A phenylalanine on a helix of this DUF3253 domain-containing protein offers a broad aromatic face to an approaching binder. The same helix carries two aspartates and some small alanines, with leucine, methionine and isoleucine side chains nearby.

The target sequence: MLQNKKVCDLPADISATILFVAAQRGTEKSTCPSEIARMLFPGDWRKHMKDVVDVAIDLHHKNIVTITQKGMPIDVNHIKGPIRIKIV

The starting binder, an antibody Fv: VH: QVQLQQSGPRLVRPSQTLSLTCAISGDSISGRVRFYNWIRQSPSRGLEWLGYTLYLNSWHNDYAVSVKSRITVNPDTSRNQFTLQLNSVTPEDTALYYCARPDHLTVIEYWGQGTLVTVSS VL: QSALTQPASVSGSPGQSITISCTGTSSDISRIPFVSWYQQHPDKAPKVLLYYVSYRASGVSSRFSGSKSGNTASLTISGLQAEDQADYHCSSISSSELFVFGGGTKLTVL

Here is the predicted structure of the unmutated complex.
Amino acid sequence: MLQNKKVCDLPADISATILFVAAQRGTEKSTCPSEIARMLFPGDWRKHMKDVVDVAIDLHHKNIVTITQKGMPIDVNHIKGPIRIKIV
Amino acid sequence: QVQLQQSGPRLVRPSQTLSLTCAISGDSISGRVRFYNWIRQSPSRGLEWLGYTLYLNSWHNDYAVSVKSRITVNPDTSRNQFTLQLNSVTPEDTALYYCARPDHLTVIEYWGQGTLVTVSS
Amino acid sequence: QSALTQPASVSGSPGQSITISCTGTSSDISRIPFVSWYQQHPDKAPKVLLYYVSYRASGVSSRFSGSKSGNTASLTISGLQAEDQADYHCSSISSSELFVFGGGTKLTVL
Repeated sequence: MLQNKKVCDLPADISATILFVAAQRGTEKSTCPSEIARMLFPGDWRKHMKDVVDVAIDLHHKNIVTITQKGMPIDVNHIKGPIRIKIV
Repeated sequence: QVQLQQSGPRLVRPSQTLSLTCAISGDSISGRVRFYNWIRQSPSRGLEWLGYTLYLNSWHNDYAVSVKSRITVNPDTSRNQFTLQLNSVTPEDTALYYCARPDHLTVIEYWGQGTLVTVSS
Repeated sequence: QSALTQPASVSGSPGQSITISCTGTSSDISRIPFVSWYQQHPDKAPKVLLYYVSYRASGVSSRFSGSKSGNTASLTISGLQAEDQADYHCSSISSSELFVFGGGTKLTVL
């Protein structure tokens, strides 16, 4: 079942999914954690929102994505409210 | 440990279809969200990305513009492998062909052993 | 034509340091942060050395280092050894194609 596989590789699958969506959107458009979570975990996406945000923060520290709110870069250590993710 | 093992013919006549297979061990082609790629190498072009297949709730494919009209990359979950089909080949398609899988990021960690394909009469 | 520009060849003597450049010709300057370097010996598949400009892959000697300035990434090999004689490829990600590569650099150890 996908769930056993997801437990073993959850951060890696989330990372690949973020890159797939963000690369398709290019540098001018963004995605959000709920979109990623719904694609990867369609029946259970709310439970994985923190997992997606945590992976996005890791990718941000690796200079792969930018995390924004209302179009502006933010302090990833103090996230409140909806965020956007885009390729750097 | 993930390993990619290639097979297929090394000589193909012009206008025919080049077909190569990449068998995967140590991983399931549909079990993780990973890009399974074909890349080729020639003296005149260097390394050249050709296309990928990716499982994310369904199969997704994308191909390099230069070959998009002639290429198909097909997964086969029952055999845990994926294939390259390149139609209407010419001598310019002579190259060393690799299958390759990046890690969860875009760093190409795993490469097949390579298959030198010659296109000539 | 390659999207990334590398010198065709570089040479050095054992013990010296050499640098191989990789310059982006893309109009999208954000593509450079995804720079990776691959080492390829004759009759072998490429092997990842560096990724994200400067991170070393597992098991790669600290003699290999990477950096970036503007649109140019650099691979530096210090303490050059005979086994470093190989082809070196840089790569990045493109919005239109998943991977783009440099033309490759042949390193000769004299």

Every structure and outcome here is a computer prediction, and none comes from the bench. Binder residues are marked VH or VL and numbered sequentially along each chain, while unmarked residues belong to the target.

At the start, CDR-H1 faces the acidic D9 and D13, CDR-H2 gathers around F20 and M39, and CDR-H3 meets A12 and S15. The light chain rests against K62, I64 and I87. Each candidate makes one swap in the best design so far, the incumbent, and is compared with it.

## Candidate 1: VH G31L

VH G31L is a predicted loss for binding. The CDR-H1 glycine only grazes D13, yet with leucine there the complex cannot be modelled reliably. The loop may need glycine's flexibility or lack room for a branched side chain.

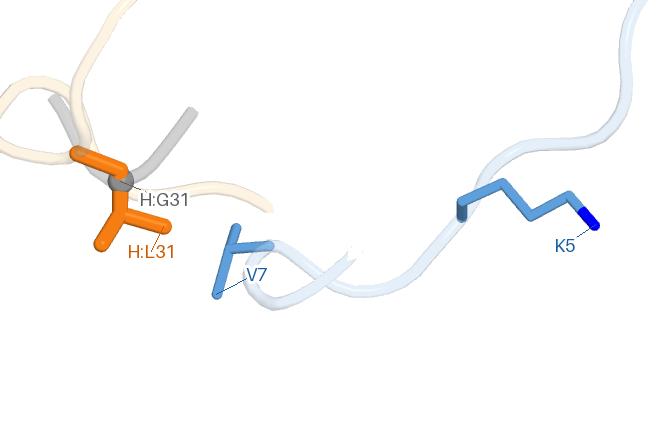
VH G31L with target K5 and V7, showing the old side chain in gray, the new one in orange and target residues in blue. Throughout, dashed lines are the polar contacts of just the one model drawn; the text follows the consensus of the predictions, so the two can differ.

## Candidate 2: VL P33G

Following VL P33G, the target is expected to be bound better than by the incumbent. The CDR-L1 proline brushes N63, and glycine makes no lasting contact, so no new interaction here explains the gain. Removing the rigid ring may let the loop settle more comfortably. This swap is carried forward.

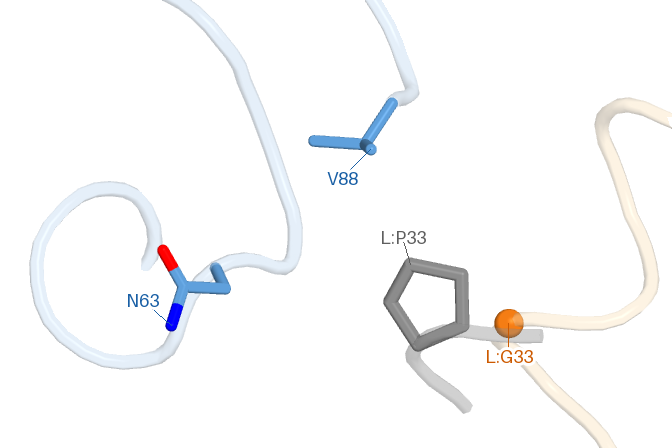
VL P33G with target N63 and V88.

## Candidate 3: VH R34K

Here's the takeaway for VH R34K: predicted binding deteriorates sharply. The CDR-H1 arginine forms a salt bridge with D13, while the lysine version finds no convincing placement. Both are positive, which suggests that arginine's reach and forked hydrogen-bonding tip matter beyond its charge.

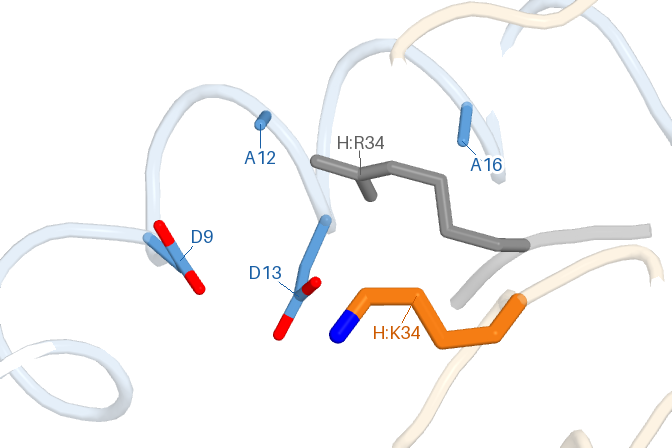
VH R34K with target D9, A12, D13 and A16.

## Candidate 4: VL Y52F

VL Y52F is a loss for computed binding. The CDR-L2 tyrosine lies against K62, whereas phenylalanine leans on I64. Only a hydroxyl is removed, so some polarity may suit this spot beside a lysine.

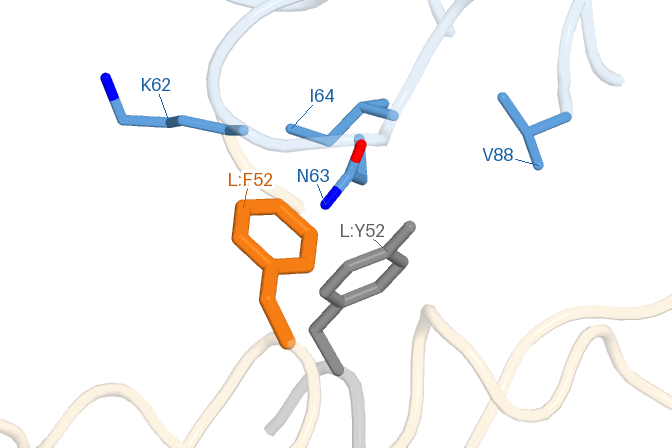
VL Y52F with target K62, N63, I64 and V88.

## Candidate 5: VH L56G

After VH L56G, the target is predicted to be held far more weakly than by the incumbent. This CDR-H2 leucine nestles among T17, F20, M39 and L40. With glycine the binding arrangement becomes uncertain, probably because nothing fills that largely hydrophobic patch.

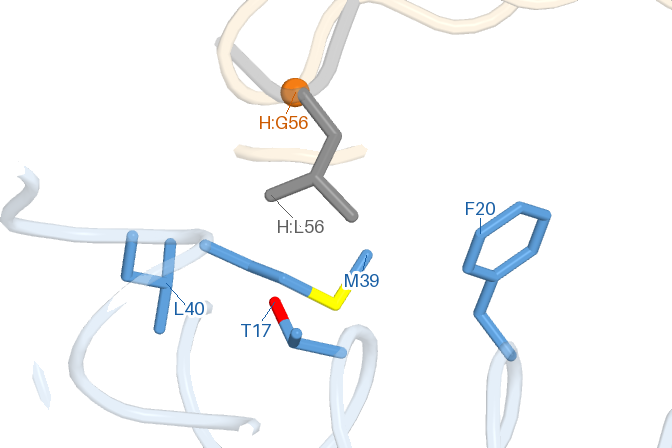
VH L56G laid onto the earlier design's pose, with target T17, F20, M39 and L40.

## Candidate 6: VH L105W

The takeaway for VH L105W is that modelled binding deteriorates. The CDR-H3 leucine rests on L59, but tryptophan gives up that contact and only skims L19. Its large, rigid rings seem a poor fit, even among nonpolar neighbours.

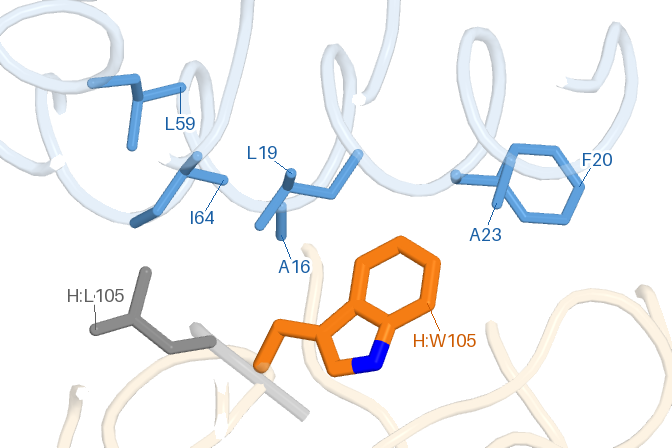
VH L105W with target A16, L19, F20, A23, L59 and I64.

## Candidate 7: VH L56S

VH L56S is a large predicted loss for binding. Leucine's packing with T17, F20, M39 and L40 gives way to a complex with no dependable structure. Small, polar serine presumably leaves the patch uncovered, much as glycine does.

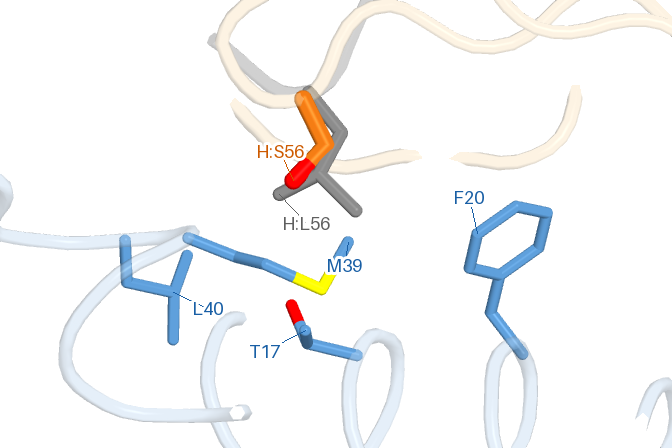
VH L56S with target T17, F20, M39 and L40.

## Candidate 8: VH R34N

Following VH R34N, the target is expected to be bound worse than by the incumbent. The D13 salt bridge disappears, and the shorter, neutral asparagine finds no stable partner. New contacts elsewhere do not make up the difference: VH R32 meets K6, VH T106 meets L19, and VL R31 hydrogen-bonds to the V88 backbone. They may, however, help explain why asparagine costs less than lysine.

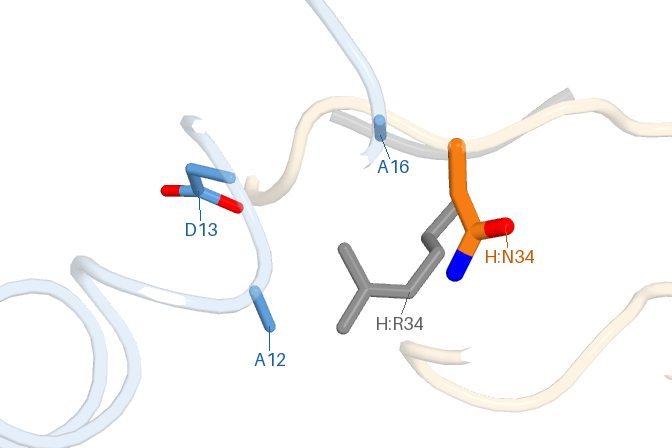
VH R34N with target A12, D13 and A16.

## Candidate 9: VH N57Y

For VH N57Y, the upshot is that predicted binding deteriorates. In the incumbent, this CDR-H2 asparagine lightly touches M39 and P42. Tyrosine settles against P42, and VL R31 gains a hydrogen bond to the V88 backbone. These added contacts leave the decline unexplained.

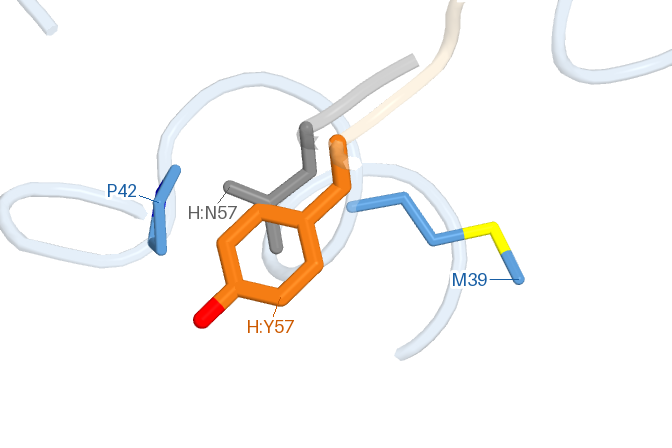
VH N57Y with target M39 and P42.

## Candidate 10: VL Y52H

VL Y52H is predicted to be about binding-neutral, so the incumbent stays. Histidine trades K62 for I64 just as phenylalanine does, meaning that this shift alone cannot explain phenylalanine's loss. What histidine shares with tyrosine is a ring with a polar group, which may be the useful feature.

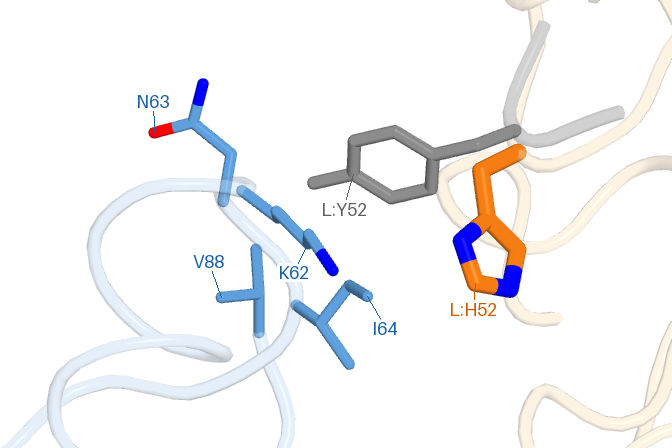
VL Y52H with target K62, N63, I64 and V88.

## Candidate 11: VH V33G

With VH V33G, the modelled grip on the target is far worse than the incumbent's. The CDR-H1 valine sits against D13 and A16, with a backbone hydrogen bond to D13. Glycine could in principle keep that bond, yet no trustworthy pose emerges. The valine side chain may both supply packing and steady the loop.

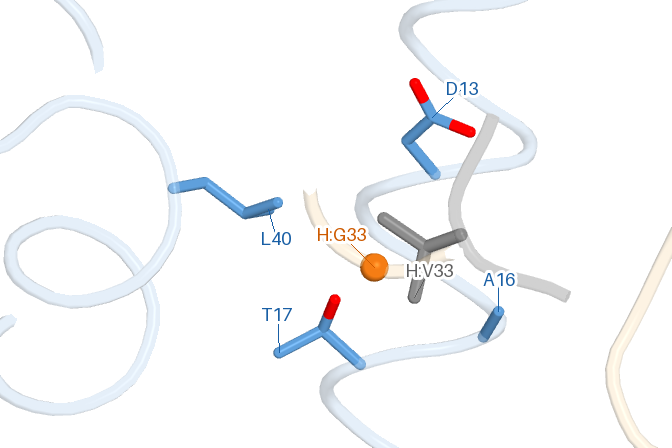
VH V33G with target D13, A16, T17 and L40.

## Candidate 12: VH N57M

Here's the takeaway for VH N57M: computed binding holds roughly steady. Methionine replaces asparagine's glancing contacts at M39 and P42 with packing against M39, and VL R31 again bonds to the V88 backbone. A flexible chain may be easier to accommodate here than tyrosine's ring. The incumbent keeps its asparagine.

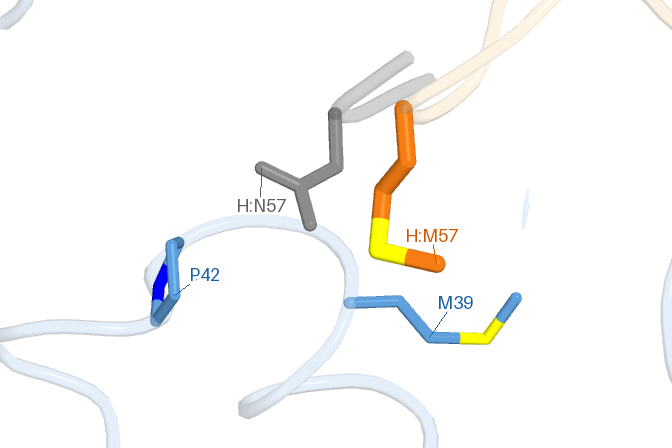
VH N57M with target M39 and P42.

## Candidate 13: VL F34A

VL F34A is a large predicted gain for binding. This CDR-L1 position contacts I64 both before and after, so its own partner does not explain the jump. One reading is that the bulky ring keeps neighbouring loops from seating fully. In keeping with that, VH L105, previously against L59 alone, now also reaches S15, A16, L19 and I64. The new incumbent carries VL F34A along with VL P33G.

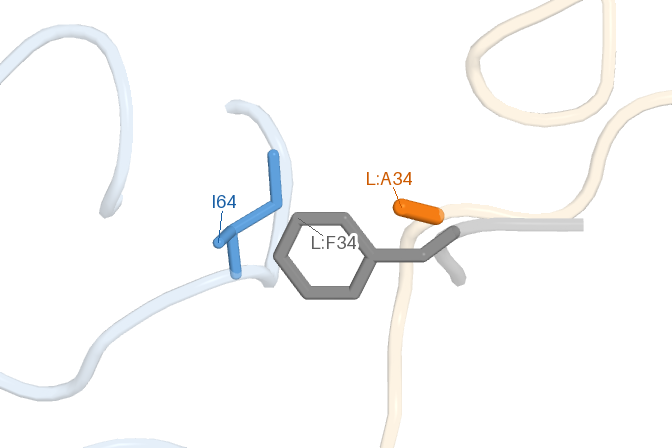
VL F34A with target I64, the old binder laid onto the new pose.

## Candidate 14: VH L56R

Following VH L56R, the target is expected to be bound far worse than by the new incumbent. Leucine still fits among T17, F20, M39 and L40, while the arginine version cannot be placed with any certainty. Arginine has ample size, but burying its charge there is probably costly.

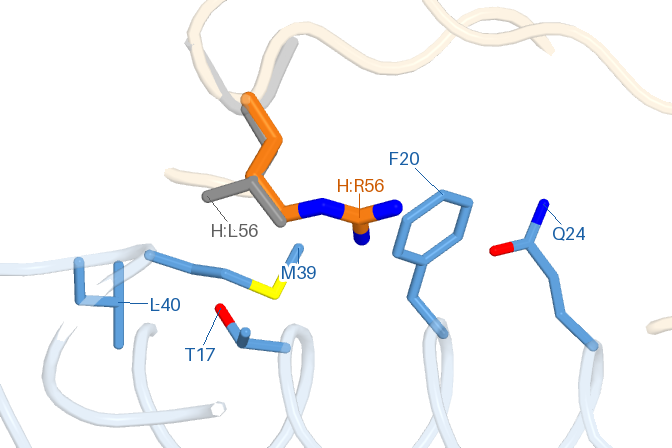
VH L56R laid onto the earlier design's pose, with target T17, F20, Q24, M39 and L40.

## Candidate 15: VH L54Y

The verdict on VH L54Y is that predicted binding deteriorates steeply. This CDR-H2 leucine presses on F20, and tyrosine leaves the complex without a well-defined arrangement. Aromatic rings can stack, but with VH F35, VH L56 and VH H60 also around F20, there may be no room for another.

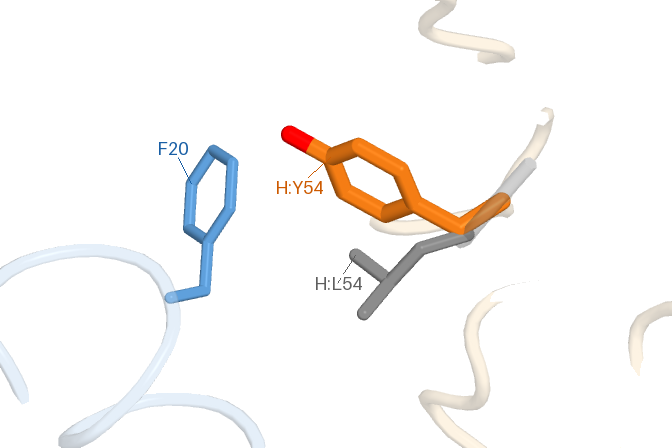
VH L54Y with target F20.

## Candidate 16: VH R32Y

VH R32Y is a heavy loss for modelled binding. The CDR-H1 arginine lies against D9 and forms a salt bridge with it. Tyrosine merely brushes K6, D13, M39 and L40, and VH R34 also loses its contact with A12. The missing charge pair is the likely cause.

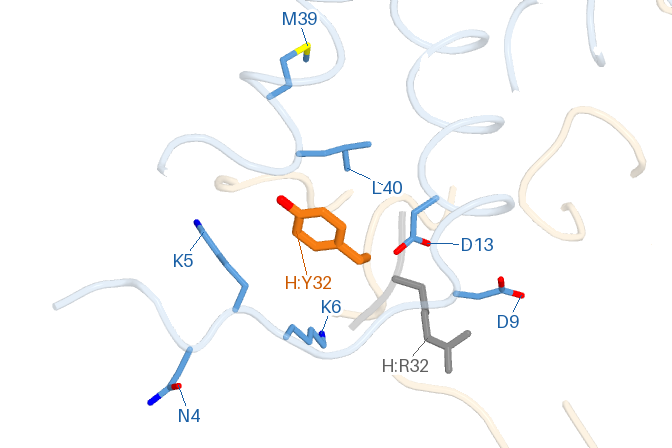
VH R32Y with target residues including K6, D9, D13, M39 and L40.

## Candidate 17: VH L105I

After VH L105I, the target is predicted to be bound about as well as by the incumbent. Isoleucine keeps leucine's contacts with S15, A16, L19, L59 and I64, suggesting that this surface accepts either branching pattern at the same size. Leucine stays.

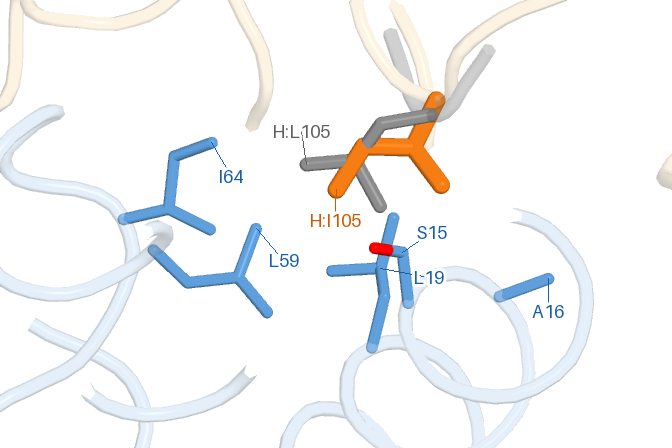
VH L105I with target S15, A16, L19, L59 and I64.

## Candidate 18: VH V33W

The takeaway for VH V33W is that computed binding deteriorates badly. Valine offers packing against A16 and a backbone hydrogen bond to D13, whereas tryptophan yields no credible binding mode. So close to the helix, tryptophan is probably too large, just as glycine seems too small.

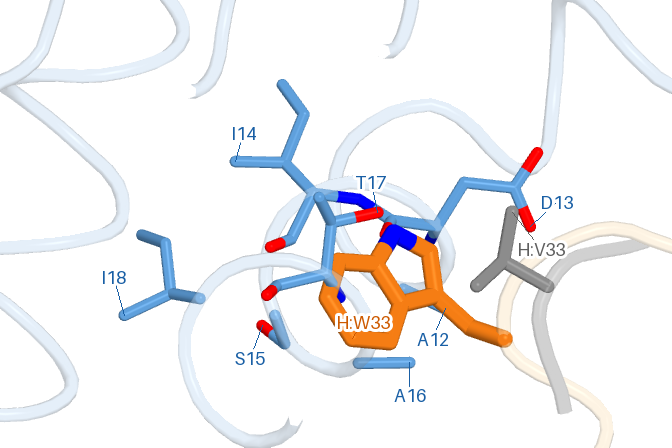
VH V33W laid onto the earlier design's pose, with target residues A12 through I18.

## What this target wants

The best design overall is candidate 13, which combines VL P33G and VL F34A. It is predicted to bind far better than the start, and its interface is modelled with confidence.

Its sequence: VH: QVQLQQSGPRLVRPSQTLSLTCAISGDSISGRVRFYNWIRQSPSRGLEWLGYTLYLNSWHNDYAVSVKSRITVNPDTSRNQFTLQLNSVTPEDTALYYCARPDHLTVIEYWGQGTLVTVSS VL: QSALTQPASVSGSPGQSITISCTGTSSDISRIGAVSWYQQHPDKAPKVLLYYVSYRASGVSSRFSGSKSGNTASLTISGLQAEDQADYHCSSISSSELFVFGGGTKLTVL

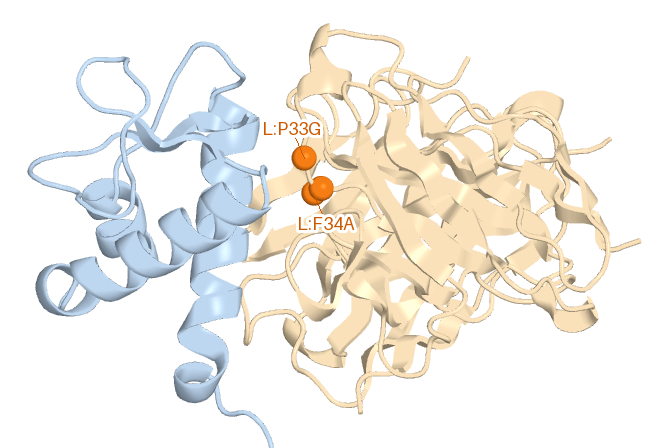
The whole final complex, with the target in pale blue, the binder in pale orange and the side chains changed by VL P33G and VL F34A as orange spheres.

Along the acidic stretch of the helix, the predictions favor arginines: VH R32 for D9 and VH R34 for D13, where even lysine is no substitute. Between them, they favor the compact VH V33 against A16.

On the nonpolar surface, they favor medium-sized aliphatic side chains. VH L54 meets F20, VH L56 covers T17, F20, M39 and L40, and leucine or isoleucine at VH 105 spans the surface between A16, L19, L59 and I64. VH F35 and VH H60 also contact F20, while VL R31, VL I93 and VL L98 meet V88, I64 and L19 respectively, though no swap tests these.

Elsewhere, the predictions favor small residues in CDR-L1, with glycine at VL 33 and alanine at VL 34. They allow tyrosine or histidine at VL 52, and asparagine or methionine at VH 57. They argue against stripping the side chain from VH 33, shrinking or charging VH 56, putting leucine at VH 31, or introducing a large aromatic ring at VH 32, 33, 54, 57 or 105.